Mutating a nanobody against a bacterial polyketide cyclase/dehydrase

The target was a bacterial polyketide cyclase/dehydrase, possibly a single domain of it.

Target sequence: MTTSWSRSYCQEITASPEKVWAVLADVSTWKEWNAGVEAIEIEGAFASGVWFSMVLPDNEVFRSQLIDVSVPLHFVDATWIGETVVRVTHSIEPLPMDRCRVTFTANAEGPEAQDIGDGASADFPEVLVSLAMYVEKR

Starting nanobody, numbered sequentially along the chain: QVQLVETGGGLVQPGGSLKLSCAASGSKLSHYRSGWYRQAPGKQRELVATMTVTGRTDSEDSVKGRFTISRDNAKNTVYLQMNSLKPEDTAVYYCNARFVFSRKLQYWGQGTQVTVSS

Backbone model:
């Protein structure tokens, strides 16, 4: 039986959508605001179809694919954990006065989607706060 | 939600062996980094051994060569084989499981007492 699961978290950031996009699209910054990323390498430009590899703090390595990139509004990546895929949509909604709202939406589909989705998104609130702090201090 | 239940603790003489078990329900341990921790009276809980999602293991220097962590996916159980036990190994031993992509989504068992005494 295939199940599906979804959860969203958001954070307002006192910065323009373009400033936030510049940080998100530069994967070399991710280790500075995402404690779950020890290292990251992308296999090309930040564009649809391109793969990137993340090294987690326990030296586990995972590959993800950018499957939709819409500058400067959103991007989606996909990660396979066994037969289950987790897609994370990173959306930027402009707000007045050079602010924006950033939303990370995790969708999990496949066996054990709830447990895998819960685990994949559990840190997002803290990651989003750290992203805001990183962007805002620059 | 994952539940973890430890068994296998007890009283053993110095130099003896014990095998601890941690049975999981509610999710497959293969999605989790597994670990054994211990806490002696009056001390902070300390890491003893870990196993990554892919099965790589590591152990604390004070137990390296004596303790081995392993996992049986069919039984959804992680083990700690403890050999050459010493009185300083006396502690409550806890099983921990942390989801592979999360620094905060983790579960603990209630612990099992290991006492090494003549």
């Amino acid at each position: 039986m295939t199940t599906s699961w979804s959860r969203s978290y958001c954070q307002e950031i006192t910065a323009s959508p373009e400033k936030v996009w510049a940080v998100l699209a530069d994967v070399s910054t991710w280790k500075e605001w995402n404690a779950g990323v020890e290292a990251i390498e992308i296999e090309g430009a930040f564009a649809s179809g391109v793969w990137f590899s993340m090294v987690l703090p326990d030296n586990e390595v995972f590959r993800s694919q950018l499957i939709d990139v819409s500058v400067p509004l959103h991007f989606v990546d996909a990660t396979w954990i066994g037969e289950t895929v987790v897609r994370v949509t990173h959306s930027i909604e402009p707000l007045p006065m050079d602010r924006c709202r950033v939303t990370f939406t995790a969708n999990a589909e496949g066996p054990e989607a709830q447990d895998i989705g819960d685990g994949a998104s559990a840190d997002f609130p803290e990651v989003l706060v750290s992203l805001a702090m990183y962007v805002e201090k620059r | 939600q994952v539940q973890l239940v430890e068994t296998g603790g007890g009283l053993v003489q110095p130099g003896g062996s014990l095998k601890l078990s941690c049975a999981a329900s509610g999710s497959k341990l293969s999605h989790y980094r597994s670990g054994w921790y211990r806490q002696a009276p009056g001390k902070q809980r300390e890491l003893v051994a870990t196993m990554t999602v892919t099965g790589r293991t590591d152990s604390e220097d004070s137990v390296k060569g004596r303790f081995t962590i392993s996992r049986d996916n069919a039984k959804n159980t992680v083990y700690l084989q403890m050999n050459s036990l010493k009185p300083e190994d006396t502690a409550v031993y806890y099983c921990n499981a942390r989801f592979v992509f999360s620094r905060k989504l983790q579960y603990w068992g209630q612990g099992t007492q290991v006492t090494v005494s003549s």

Every structure and every effect on binding described here was computed, and none was measured.

1. The first design combined S27Y and K28Q in CDR1 with R103F in CDR3. Its predicted effect on binding was unfavorable, and the starting nanobody remained the reference. Originally, S27 hydrogen-bonded to target D115, K28 formed a salt bridge with target E112, and R103 lay against target A35. The variant could not be placed reliably, so its contacts were unknown and no single mutation could be blamed.

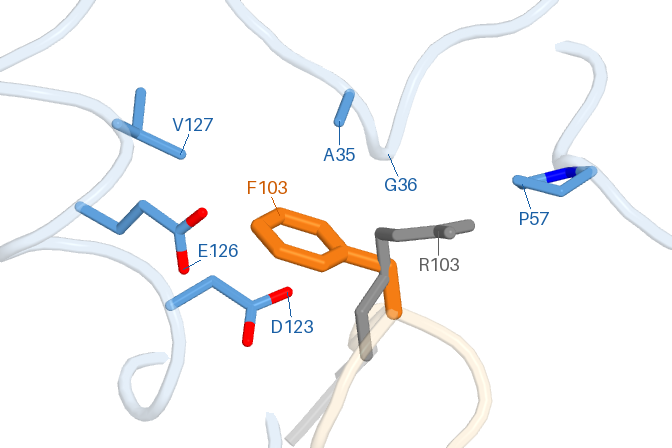
R103F near target A35, G36, P57 and D123, with the old side chain in gray, the new one in orange and target residues in blue. These views use one predicted model apiece and draw its polar contacts as dashes; only those that persist from model to model count as bonds in the text.

2. With R103L alone, the binder was predicted to bind better, and this design became the reference. Leucine kept the backbone hydrogen bond to target D123 and extended the packing from A35 to G36 and P57. These target loop and strand residues offer small, largely nonpolar surfaces, which probably suited a compact hydrocarbon side chain better than a long charged one.

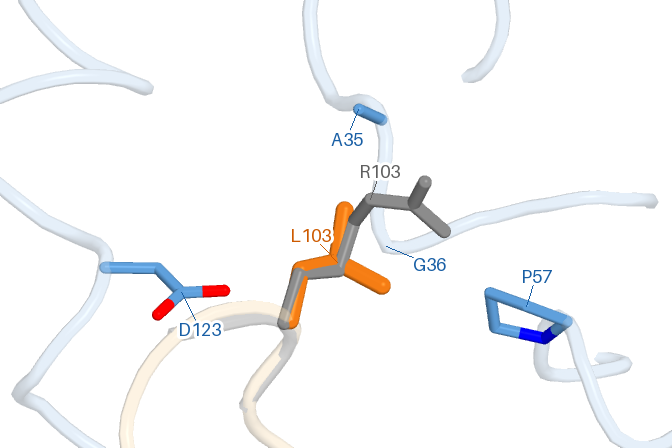
R103L with target A35, G36, P57 and D123.

3. What T54D in CDR2 produced was weaker predicted binding, and it was dropped. In the reference, T54 packed against target E60 and hydrogen-bonded to it. Aspartate put a negative charge beside that glutamate, and binder T52 and R56 also lost polar contacts with it. Repulsion was the likely cause, and a new salt bridge from binder R98 to target D58 apparently did not compensate.

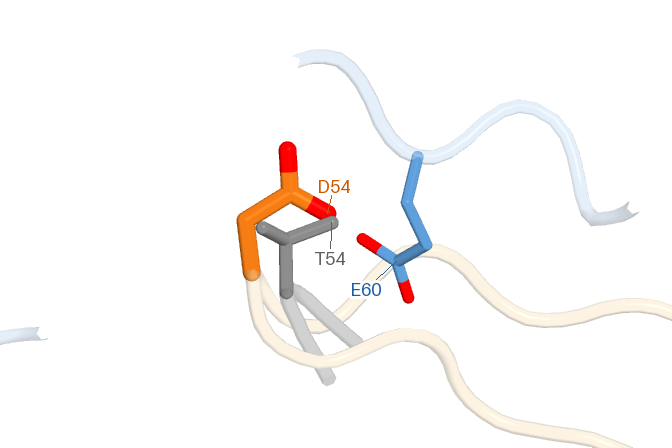
T54D beside target E60.

4. The computed effect of F101H in CDR3 was strongly unfavorable, leaving the reference unchanged. F101 had rested on target L56, F62 and I81, a hydrophobic patch on the strands. With histidine, no dependable pose emerged. A smaller, polar ring was presumably a poor partner for this patch, which offers little to satisfy its nitrogens.

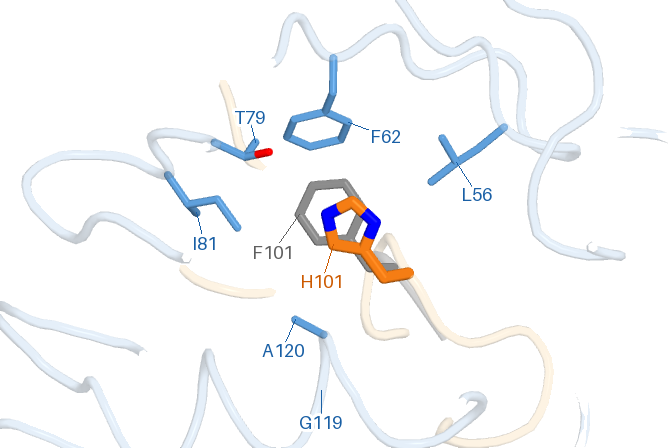
F101H with target L56, F62, T79 and I81.

5. With K28R, the reversion L103R and L105T, the model suggested poorer binding, and the reference stood. The binder shifted on the target. R28 left target E112 for a salt bridge with E83, R103 gave up the leucine's packing and only grazed D58, and T105 lost steady contact where L105 had touched A122. Losing two nonpolar CDR3 contacts may have loosened the pose, although the three effects could not be separated.

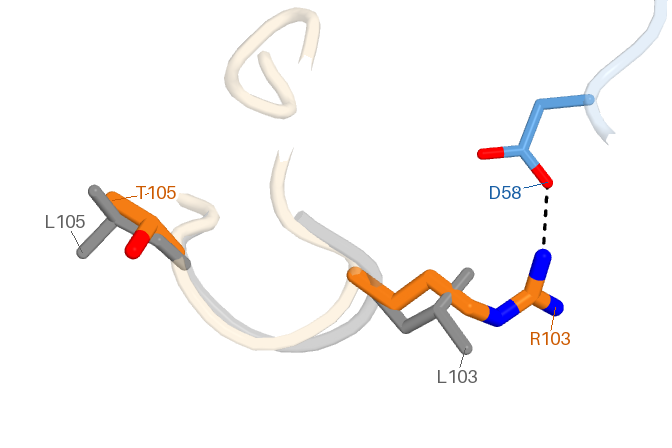
L103R and L105T with target D58, the old binder laid onto the new pose.

6. What F99D, V100I and L103F produced together in CDR3 was much weaker predicted binding, so none was kept. F99 had covered I116 and G119 on a target helix, whereas D99 touched only G119. I100 added target I81 to its contact with F62. F103 retained target P57 but lost A35, G36 and the backbone bond to D123. A carboxylate against a nonpolar helix face was one plausible cost, and a bulky ring at 103 another.

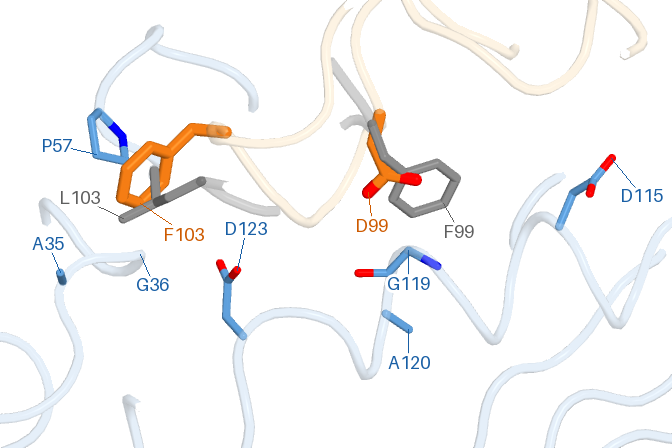
L103F and F99D with target A35, G36, P57, G119 and D123.

7. The predicted effect of V53A, F99L and K104R was strongly unfavorable, and the reference was retained. V53 had packed on target E60, and F99 on I116 and G119. K104 had lain along target A122 and D123, bonding to the A122 backbone and pairing with E126. Arginine preserved the charge but might not have reproduced that fit. With no trustworthy pose for the variant, this remained conjecture.

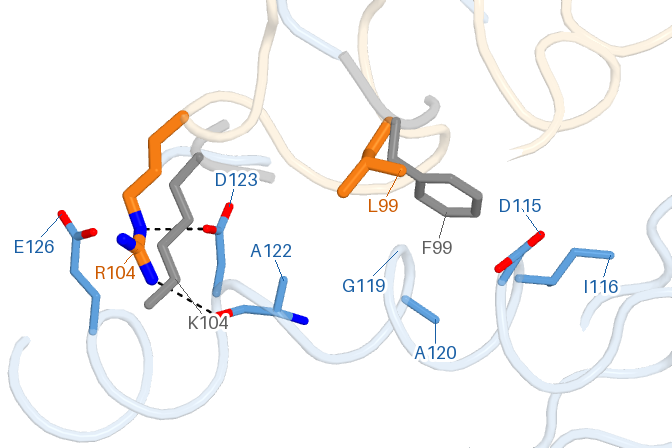
K104R and F99L with target I116, G119, A122, D123 and E126.

8. With H31I and R33S in CDR1 and V100P in CDR3, the binder was expected to bind better, and all three entered the reference. I31 gave up histidine's hydrogen bond to target E112 and packed on D115 and I116. S33 hydrogen-bonded to target E60, whereas R33 had leaned on D58, which now formed a salt bridge with binder R98. P100 touched target E60 as well as F62, while binder T52 and T54 lost their hydrogen bonds to E60. Better nonpolar fit and a loop stiffened by proline may have helped, but the credit belonged to the set.

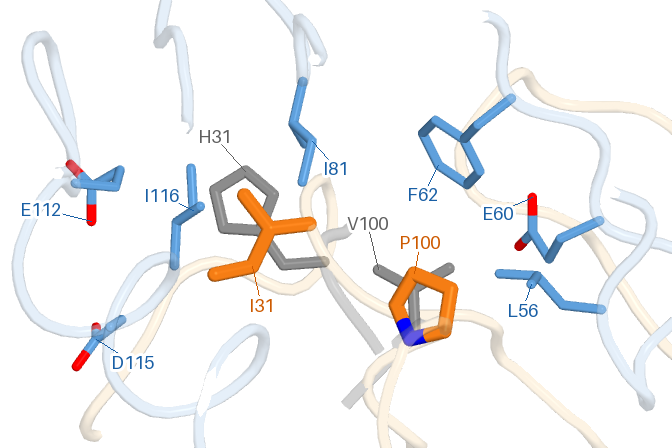
H31I and V100P with target E60, F62, E112, D115 and I116.

9. What I31P, the reversion P100V and F101L produced was far weaker computed binding, and the reference did not change. P31 kept target I116 but lost D115, and V100 touched the same residues as proline had. L101 retained target I81 and reached A120 but let go of L56, F62 and T79. Together with design 4, this suggested that the patch needed a broad nonpolar ring, although F101L was not isolated.

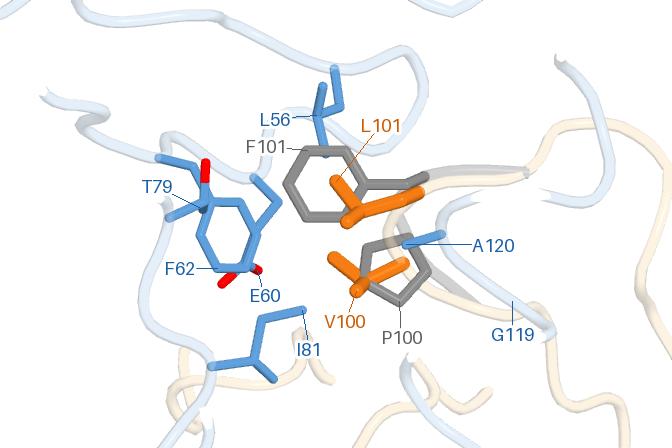
F101L and P100V with target L56, E60, F62, T79 and I81.

10. The modelled effect of S33A, L103Y and L105D was strongly unfavorable, and all were discarded. Alanine could not make serine's hydrogen bond to target E60. Y103 bonded to the target D58 backbone but lost A35, G36 and D123. D105 merely brushed target D118, G119 and A122, and binder S102 and K104 each lost a hydrogen bond to that helix. An added negative charge probably sat badly beside this acidic stretch.

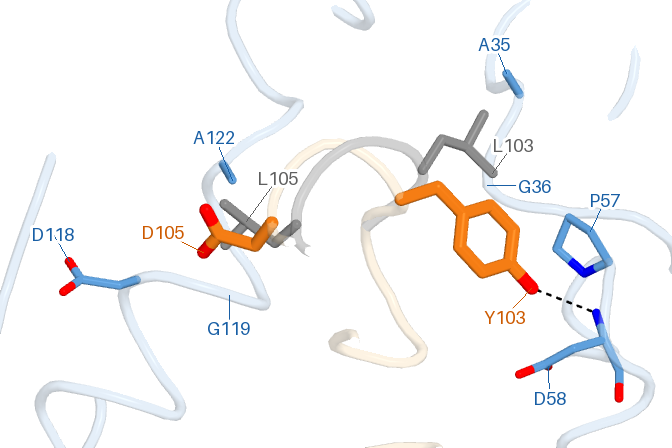
L103Y and L105D with target A35, G36, P57, D58, D118 and A122.

11. With V53I in CDR2, the binder was predicted to bind about as well as the reference, which kept its valine. Both residues packed on target E60 and F62 and made a backbone hydrogen bond to E60. The extra carbon found no new partner, so either branched nonpolar side chain seemed adequate.

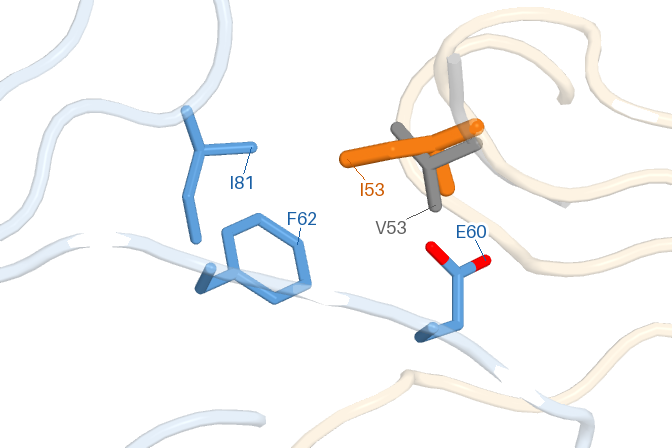
V53I with target E60, F62 and I81.

12. What S27N, V53N and R98K produced was much weaker predicted binding, and none was carried forward. N27 lost serine's hydrogen bond to target D115. N53 lost both the packing on target E60 and F62 and the backbone bond, while K98 preserved the salt bridge with target D58. The contacts therefore pointed toward the two asparagines, with a polar amide at 53 plausibly ill suited to the neighboring aromatic ring.

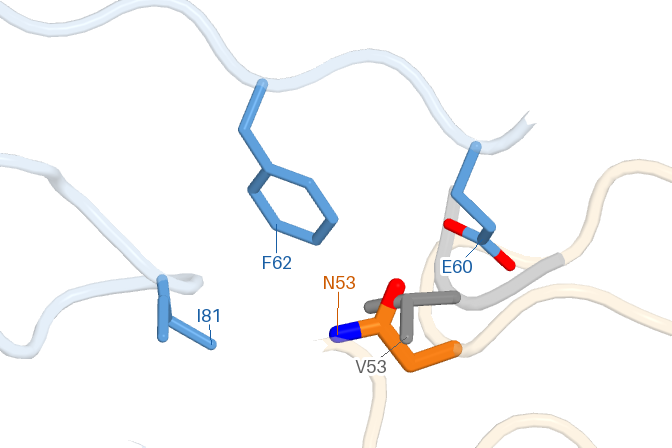
V53N with target E60, F62 and I81.

13. The predicted effect of F99L alone was essentially neutral, and F99 stayed in the reference. Phenylalanine had packed on target I116, G119 and A120, whereas leucine lay on D115 and G119. Binder F101 picked up A120, and binder S27 and Y32 gained hydrogen bonds, perhaps offsetting the loss. This made F99L a less likely sole cause of the result in design 7, although the reference had since changed.

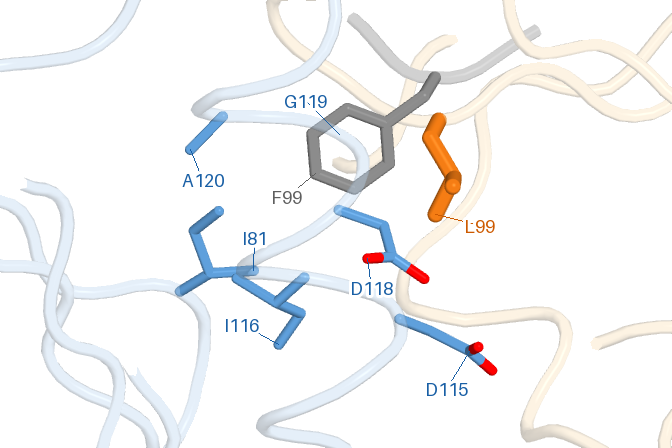
F99L with target D115, I116, G119 and A120.

14. With K28Y, I31Y and S102Y, the model indicated far poorer binding, so the reference held. K28 had paired with target E112, I31 had packed on D115 and I116, and S102 had hydrogen-bonded to D123. The variant yielded no credible pose. Three large rings may have crowded the interface, and the charge pair was necessarily lost, but individual effects were unknown.

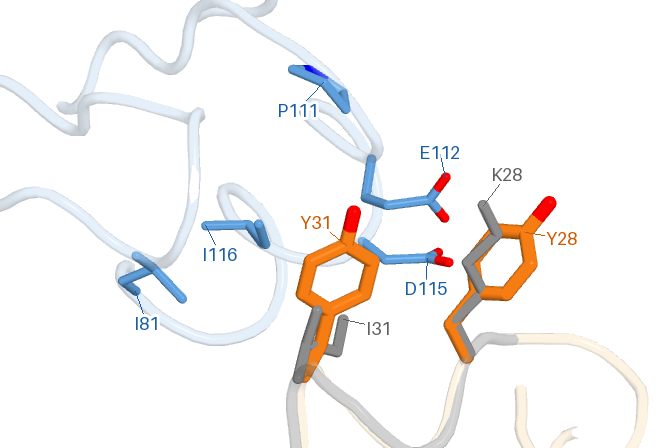
I31Y and K28Y with target E112, D115 and I116, the variant laid onto the earlier design's pose.

15. What L103F produced on its own was weaker predicted binding, and leucine was kept. Phenylalanine held the backbone bond to target D123 and packed on A35 and D123, but lost G36 and P57. Binder R56 also lost its bond to the target N59 backbone. Hydrophobicity alone thus seemed insufficient at 103, where branched leucine apparently fitted better than a flat ring.

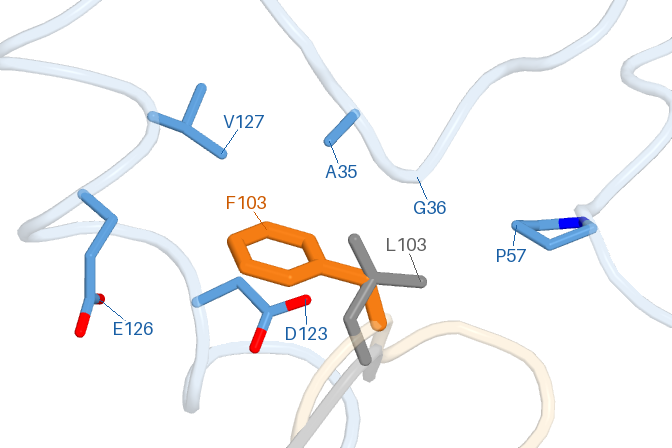
L103F with target A35, G36, P57 and D123.

16. The computed effect of L105I in CDR3 was favorable, and this design became the reference. Both side chains packed on target A122, so the contacts did not explain the gain. Branching closer to the backbone may have subtly improved the fit or steadied the loop.

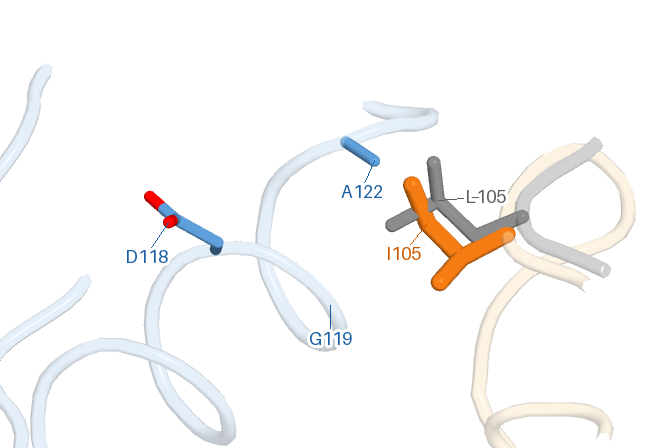
L105I with target D118, G119 and A122.

17. With R56I, F99V and P100V, the binder was expected to bind about the same, and the reference stayed. I56 lost arginine's bond to the target N59 backbone. V99 touched target D115 and G119, giving up I81, I116 and A120, while V100 kept F62 and exchanged E60 for I116. Binder S102 lost its bond to target D123, but binder Q1, S27 and S33 formed new hydrogen bonds, which may have balanced the losses.

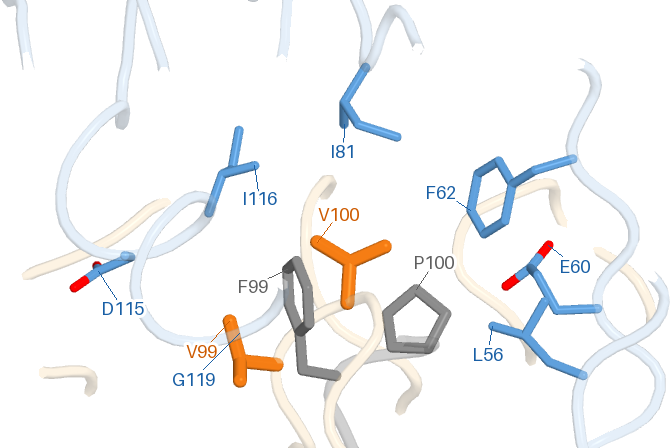
P100V and F99V with target E60, F62, D115, I116 and G119.

The best design overall was design 16, carrying H31I, R33S, V100P, R103L and L105I. It was predicted to bind far better than the starting nanobody, with a confidently modelled interface.

Final sequence: QVQLVETGGGLVQPGGSLKLSCAASGSKLSIYSSGWYRQAPGKQRELVATMTVTGRTDSEDSVKGRFTISRDNAKNTVYLQMNSLKPEDTAVYYCNARFPFSLKIQYWGQGTQVTVSS

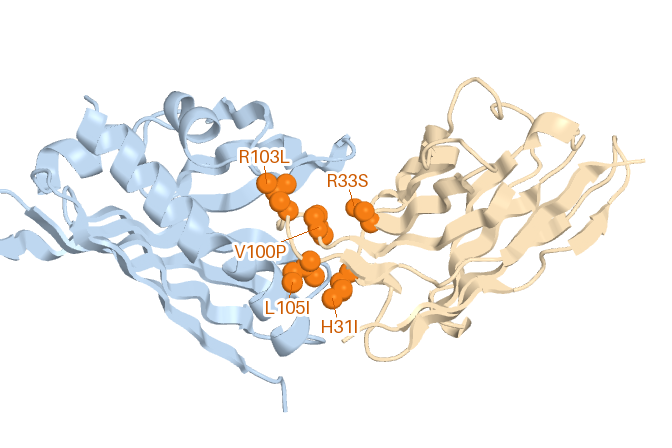
The final complex, with the target in pale blue, the binder in pale orange and side chains that differ from the start as orange spheres.

Against this target, the predictions favored a nonpolar core supplied mainly by CDR3. Binder F101 covered target L56, F62, T79 and I81, and both designs that replaced it fared far worse. Leucine was preferred at 103, against target A35 and G36, and isoleucine at 105, against A122. Position 53 accepted valine or isoleucine beside target E60 and F62, while 99 tolerated smaller nonpolar residues against the helix. I31, S33 and P100 were favored as a group, although valine at 100 also appeared in a design that matched the reference.

Around that core, the favored designs met the target's acidic residues with positive charges or small hydrogen-bond donors: binder R98 with target D58, K104 with E126, S27 with D115 and S102 with D123. These pairings were not tested individually. The predictions argued most directly against a negative charge at 54, histidine at 101, and arginine or phenylalanine at 103. With less certainty, since the mutations came in groups, they also disfavored aspartate at 99 or 105, asparagine at 27 or 53, and bulky tyrosines at the rim of the interface.